# Editing a minibinder against a CHY-type domain-containing protein

The target was a CHY-type domain-containing protein from Acidiferrobacter.

Target sequence, possibly one domain of the protein: MGHKVDFLCRACHYEERDLGVGCGRRPQPCLRLFRCDNCHSIGSTWVGAGGVPRCSLCYHDAITLLADDVMGVACPKCAAAGIFAHHREDVWE

Starting minibinder: MNKKQVKKLLKKIKKKMKEDPRKARRFRKFIRELKKEGADSEEARRRLKNRIMVLFPDAADLMPDDEEALDELMKALAA

The two are predicted to dock like this:
């Protein structure tokens, strides 16, 4: 079972909403949060099918996987502190 | 090719895009960028599947496995 997360950078107002994180029931996807060092974005990507995790936007492998319970990370656009809002009541399977 | 499965998935994706215009714009931008990059058919299918699972994870049970069905889905989404 997984949940939804929003990301917000208050400095530059970059945001990503409704990101999925966690695993669904088999054969459902496992989604991991990432920061992409190639296209400078926050997102989630499908992992667990074998192979190297890649950015779900540009498909490059220069990504930093983030913990499922991460609270913040440097904004990929402006480097100011960005925050994650976890909506654990908003589940997906 | 399972045309019913492709139609069901496409219908569900379009419904969710109507419900979330922001998600719809991001998905359409993704489709445009994928076409511009000239990815080969196998890579394009993998990227499309990944993006659909990321944006519409509760539709994963409708994801077709065969290449012809994925090609048809891409064509319909790019239209």
């Amino acid at each position: 079972m997984g949940h939804k997360v929003d990301f917000l950078c208050r400095a530059c107002h970059y945001e990503e909403r409704d990101l999925g994180v966690g695993c669904g029931r088999r054969p459902q996807p496992c989604l991991r949060l990432f920061r992409c060092d190639n296209c400078h974005s926050i997102g989630s990507t499908w992992v667990g099918a074998g192979g190297v995790p890649r950015c779900s936007l540009c498909y490059h492998d220069a990504i930093t996987l983030l913990a499922d319970d991460v609270m913040g990370v440097a904004c990929p656009k402006c480097a100011a502190a960005g925050i994650f809002a976890h909506h654990r009541e908003d589940v997906w399977e | 090719m399972n045309k019913k499965q492709v139609k069901k998935l496409l219908k569900k994706i379009k419904k969710k895009m109507k419900e979330d215009p922001r998600k719809a714009r991001r998905f359409r931008k993704f489709i445009r960028e994928l076409k511009k990059e000239g990815a080969d058919s196998e890579e394009a299918r993998r990227r499309l599947k990944n993006r659909i699972m990321v944006l519409f994870p509760d539709a994963a049970d409708l994801m077709p496995d065969d290449e012809e069905a994925l090609d048809e889905l891409m064509k319909a989404l790019a239209a």

Nothing here was measured; the structures and outcomes are all computed predictions.

Step 1. The binder received two replacements, K to H at position 23 and D to N at position 61. K23 had formed a salt bridge with target D18 near the like-charged target K4, while D61 had no steady contact. Predicted affinity decreased, and the starting design remained the current lead. The variant could not be placed reliably on the target. A mostly neutral histidine would probably weaken the salt bridge, though the two replacements were not tested apart.

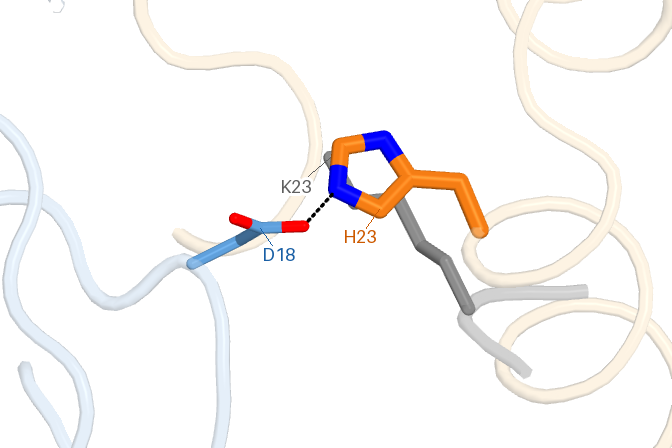
K to H at position 23 beside target D18, with the old side chain gray, the new one orange and the target blue. These views use one predicted model apiece and draw its polar contacts as dashes; the text follows the consensus of the predictions, so the two can differ.

Step 2. Next came R to E at position 22 and V to A at position 54. Binder R22 had sat near the like-charged target R17, and V54 had rested against target T45. The pair was predicted to destabilize the complex greatly and was dropped. No dependable bound arrangement emerged. Alanine may have been too small to preserve the packing, and glutamate may have been repelled by target E15 and E16.

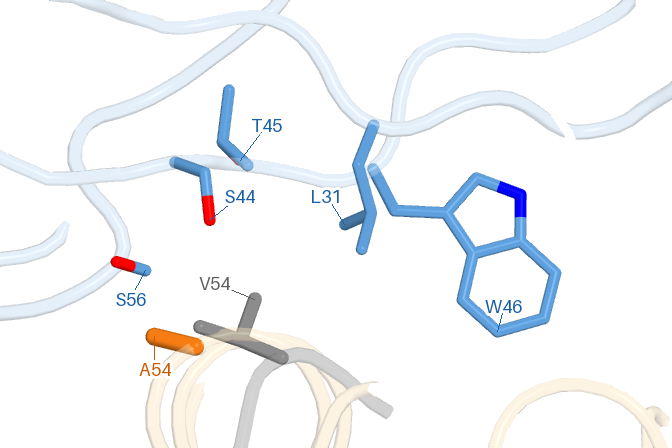
V to A at position 54, with target S44, T45 and S56.

Step 3. This step combined E to K at position 19, which had no steady target contact, with V to T at position 54, which lay against target T45. Predicted affinity increased, and the variant became the current lead. K19 made no lasting contact either, but T54 now packed against target S44 and S56. Threonine keeps valine's branched shape and adds a hydroxyl, plausibly suiting two serines, although the charge reversal could also have contributed.

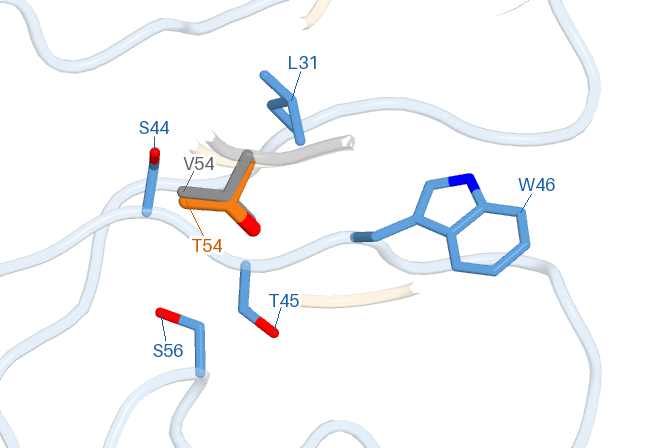
V to T at position 54, with target S44, T45 and S56.

Step 4. The replacements were R to W at position 47 and P to W at position 57. Binder R47 had leaned on target Y59, and P57 on target L31 and W92. Predicted affinity decreased sharply, so neither was kept. The variant's position on the target was uncertain. One or both tryptophans may have been too bulky for sites already in close contact with aromatic rings.

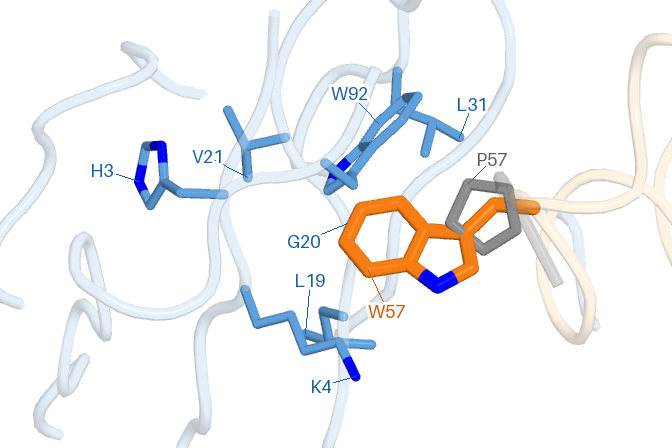
P to W at position 57, with target residues including L31 and W92.

Step 5. E to G at position 37 was paired with N to L at position 50. Binder E37 had no steady partner, whereas N50 had hydrogen-bonded to target T45 and the backbone of target W46, and touched target S56. The pair was predicted to stabilize the complex and was carried forward. G37 made no steady contact, but L50 lay against target R54, S56 and Y59. Elsewhere, binder K23 gained packing with target D18, R47 a hydrogen bond to the backbone of target L57, and the M53 backbone one to target W46. Leucine's nonpolar packing may have outweighed asparagine's lost hydrogen bonds, though its effect was not isolated.

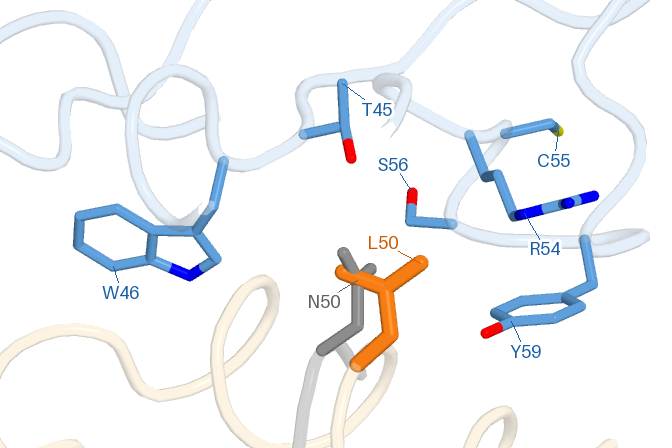
N to L at position 50, with target T45, W46, R54, S56 and Y59.

Step 6. The binder took K to V at position 23 and L to Y at position 50. K23 had held its salt bridge to target D18, and L50 had covered target R54, S56 and Y59. A large decrease in predicted affinity left the current lead in place. The new contacts could not be established. Valine cannot form a salt bridge, and tyrosine's rigid ring may have fitted poorly where leucine had been.

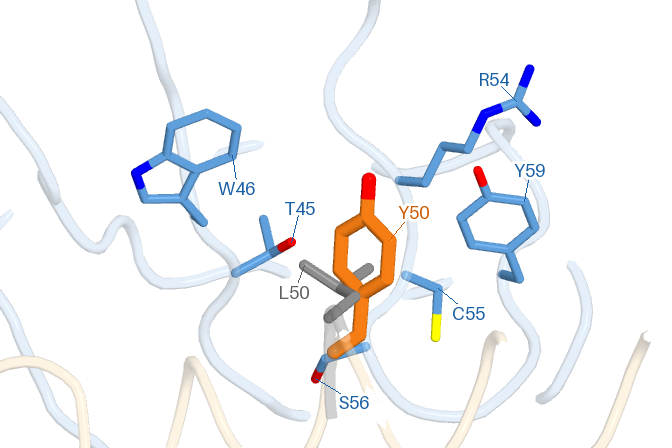
L to Y at position 50, with target R54, S56 and Y59.

Step 7. Two binder arginines changed, R to N at position 22 and R to V at position 47. R22 had formed a salt bridge with target E15 and rested against target R17, while R47 had touched target Y59 and hydrogen-bonded to the backbone of target L57. This was predicted to destabilize the complex strongly, and both arginines stayed. No trustworthy placement was found. The shorter, neutral side chains probably lacked the reach or charge to keep those contacts.

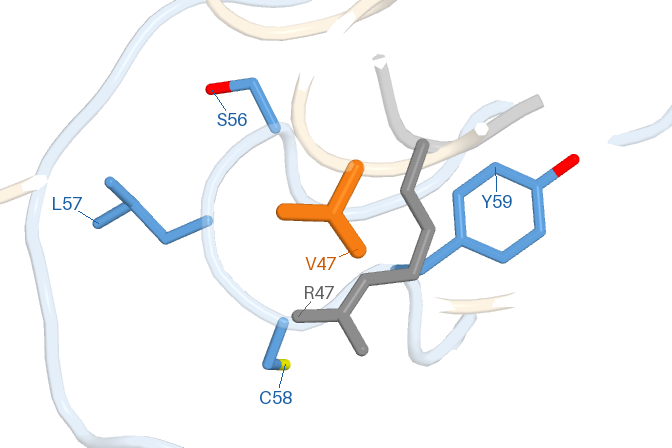
R to V at position 47, with target L57 and Y59.

Step 8. R to L at position 22 came with R to E at position 51. Binder R22 had engaged target E15 and R17, and R51 had lain against target L57. Predicted affinity decreased steeply, and the variant was set aside. Its binding geometry was unresolved. Leucine could not have kept the salt bridge, and glutamate would offer a target leucine less nonpolar surface than arginine's long stem does; either might explain the loss.

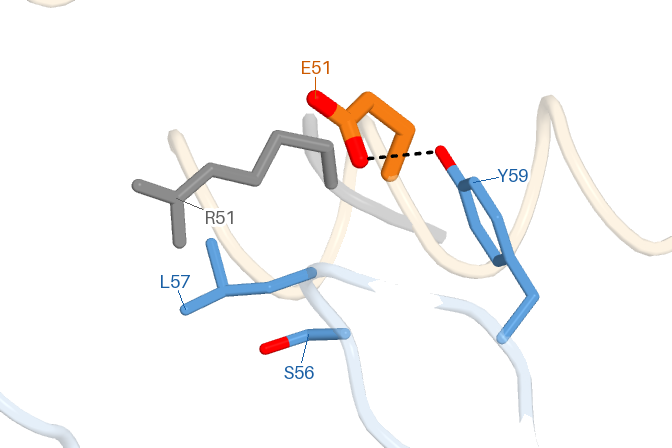
R to E at position 51, with target S56, L57 and Y59.

Step 9. The binder's third helix received R to K at position 46 and L to D at position 50. Both old residues had touched target Y59, and L50 also met target R54 and S56. The replacements were predicted to destabilize the complex severely and were discarded. There was no reliable bound structure. Since lysine resembles arginine, the likelier cause was aspartate, whose charge is costly to remove from water at a packed site.

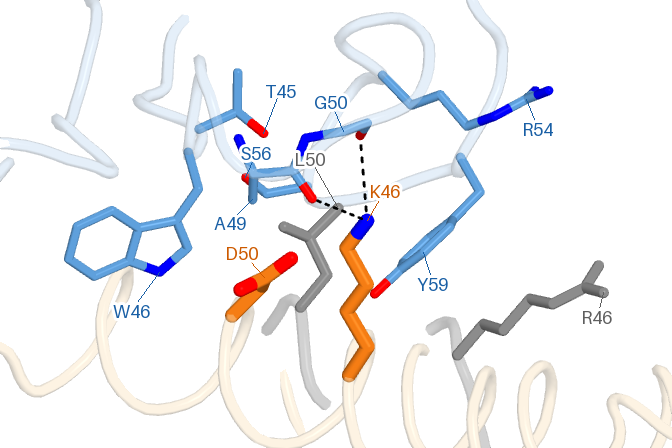
L to D at position 50 and R to K at position 46, with target R54, S56 and Y59.

Step 10. This step tried R to V at position 26 and M to W at position 53. Binder R26 had formed a salt bridge with target E16. M53 had nestled against target W46 and hydrogen-bonded to it through its own backbone. Predicted affinity decreased greatly, and the current lead stood. The variant had no convincing placement of its own. Losing the salt bridge, crowding the target tryptophan, or both could have been responsible.

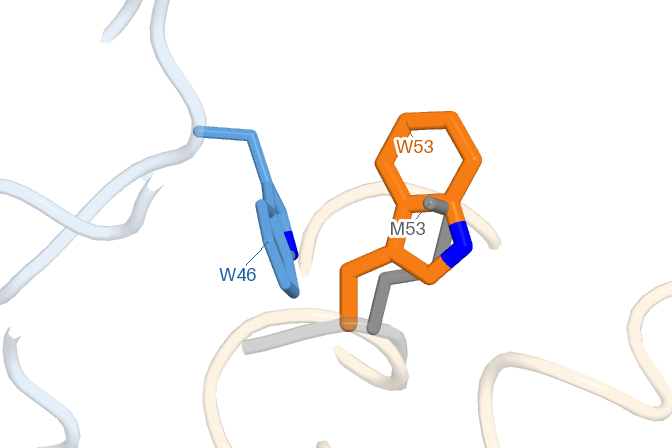
M to W at position 53 beside target W46, with the variant laid onto the earlier design's pose.

Step 11. The binder's fourth helix took P to A at position 57 and A to V at position 60. P57 had contacted target L31, W46 and W92, while A60 had only grazed target W46. The pair was predicted to destabilize the complex and was not kept. V60 packed against target W46, but A57 retained only target W92. Also lost were K23's packing with target D18, R47's hydrogen bond to target L57 and a contact between T54 and target L31. The larger valine apparently did not make up for these losses.

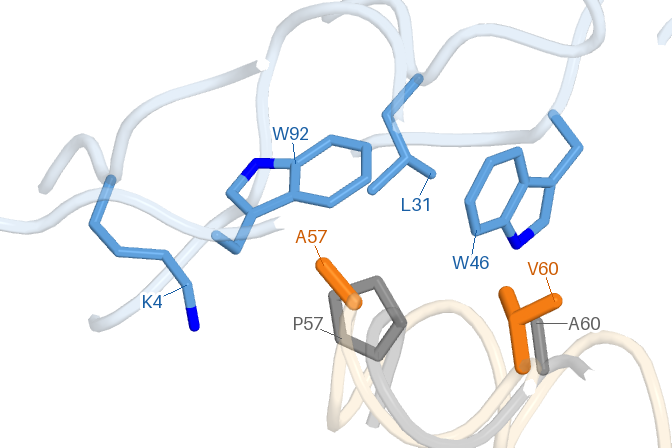
P to A at position 57 and A to V at position 60, with target L31, W46 and W92.

Step 12. D to L at position 20 was joined by M to F at position 53. D20, in a binder loop, had been near the like-charged target D18, and M53 had engaged target W46. Predicted affinity decreased by a wide margin, so the current lead was unchanged. No contacts could be assigned with confidence. Removing a repulsion would ordinarily help, which casts suspicion on the stiff phenylalanine, though the loop may also have needed its aspartate.

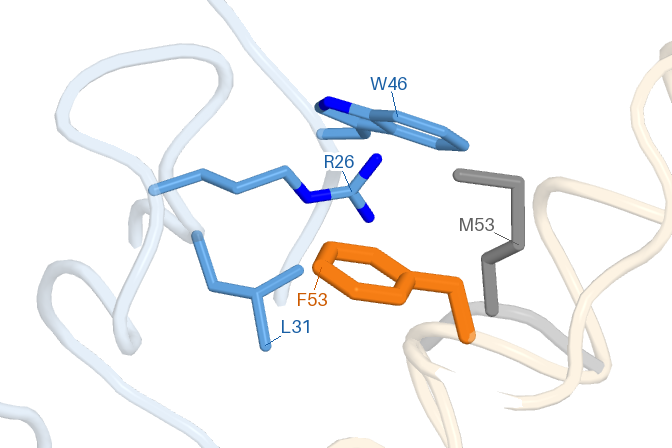
M to F at position 53, with target R26, L31 and W46.

Step 13. The replacements were K to R at position 14, which had no steady target contact, and R to Q at position 46, which touched target Y59. Predicted affinity increased greatly, and both entered the current lead. R14 found no steady partner, Q46 still touched target Y59, and binder R47 lost its hydrogen bond to the backbone of target L57. These contacts did not explain the gain. Less positive charge near target R54 was one possibility.

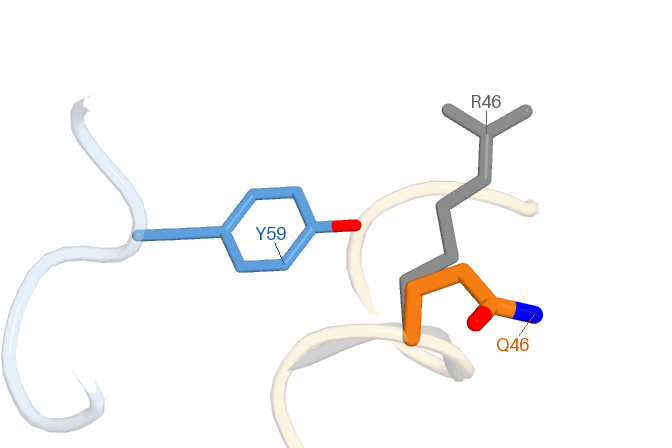
R to Q at position 46, with target Y59.

Step 14. Two binder neighbors changed together, Q to H at position 46 and R to E at position 47. Both had rested on target Y59. The variant was predicted to destabilize the complex greatly and went no further. How it would sit on the target was unclear. Arginine can lie favorably across an aromatic ring, and a shorter, negative glutamate was probably a poor substitute, although histidine may have shared the blame.

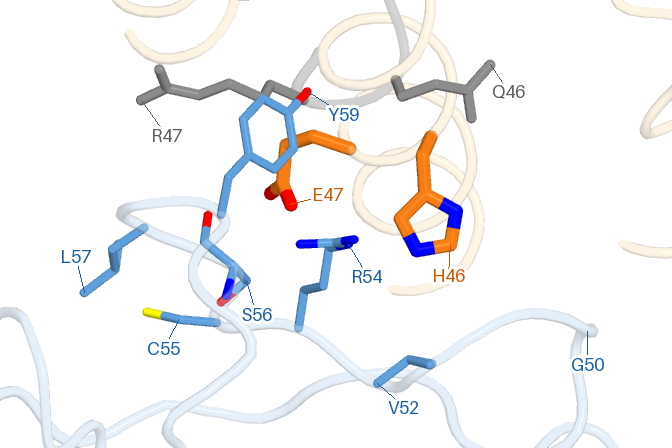
R to E at position 47 and Q to H at position 46, with target R54, L57 and Y59.

Step 15. E to K at position 33 accompanied A to L at position 59. Neither binder residue had made steady contact with the target. Predicted affinity increased, making this the current lead. The new side chains also lacked steady contacts. Elsewhere, binder R22 regained packing against target R17 and A60 settled against target W46, while T54 lost its contact with target L31. Any benefit was probably indirect, perhaps through overall charge or helix packing.

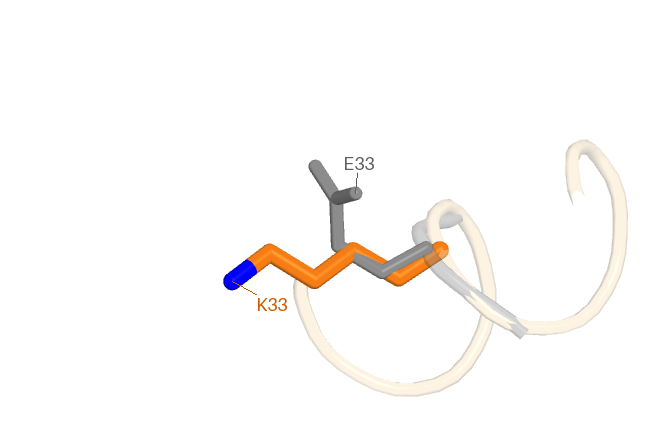
E to K at position 33, with no target residue close enough to draw.

Step 16. The binder received L to F at position 50 and R to E at position 51. L50 had packed against target R54, S56 and Y59, and R51 against target L57. Predicted affinity decreased sharply, and neither was retained. F50 kept leucine's three partners, but E51 had none. Binder R26 traded its salt bridge with target E16 for a hydrogen bond to the backbone of target S56, while R22 lost its packing with target R17 and E43 its packing with target Y59. Glutamate, also present in step 8, was a plausible cause, though the larger ring could have shifted the interface.

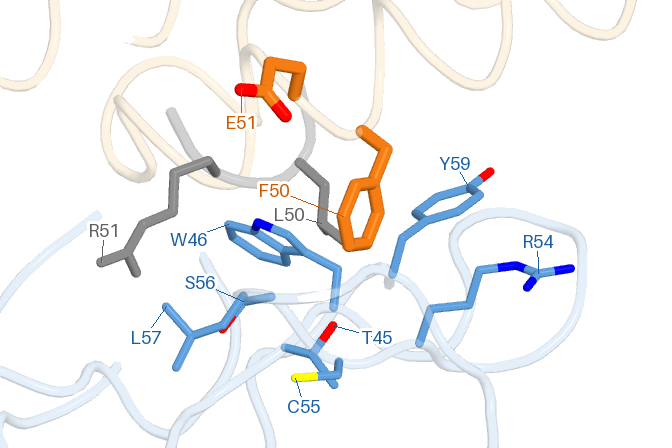
L to F at position 50 and R to E at position 51, with target R54, S56, L57 and Y59.

Step 17. R to A at position 47 was combined with M to F at position 53. Binder R47 had lain against target Y59, and M53 against target W46. The pair was predicted to destabilize the complex strongly, and the current lead was kept. No reliable binding mode emerged. Alanine probably could not reach the tyrosine, and phenylalanine may have lacked methionine's ability to bend around the tryptophan.

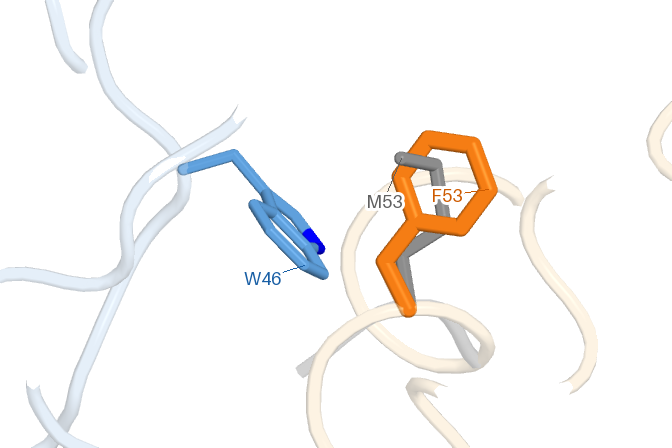
M to F at position 53, with target W46.

The best design overall came from step 15, with predicted affinity far above that of the start. It carried K to R at position 14, E to K at positions 19 and 33, E to G at position 37, R to Q at position 46, N to L at position 50, V to T at position 54 and A to L at position 59. Its interface was modelled with confidence.

Final sequence: MNKKQVKKLLKKIRKKMKKDPRKARRFRKFIRKLKKGGADSEEARQRLKLRIMTLFPDLADLMPDDEEALDELMKALAA

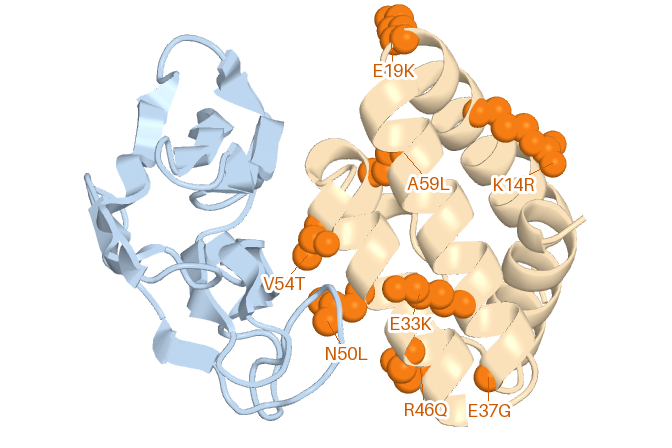
The whole final complex, with the target pale blue, the binder pale orange and side chains that differ from the start as orange spheres.

Against this target, the predictions favored close packing by the binder's third and fourth helices. That meant a medium-sized nonpolar leucine at position 50 against target R54, S56 and Y59, a flexible methionine at 53 against target W46, and a small polar threonine at 54 against target S56. Long arginines at 47 and 51 covered target Y59 and L57, and compact P57 and A60 met target L31, W92 and W46. Neutral glutamine at 46 was part of the largest predicted gain, though it had no steady contact in the final complex.

The predictions also favored keeping positive side chains at binder positions 22, 23 and 26, opposite target E15, D18 and E16 respectively. Binder D61 added a salt bridge to target R26 in the final model.

Designs fared worse in the predictions when they gave up any of those three positive charges, placed aromatic rings at binder positions 47, 50, 53 or 57, put acids at 47, 50 or 51, or trimmed 47, 54 or 57 to alanine. Because every replacement came with a partner, these are patterns across designs, and no single replacement's effect was established.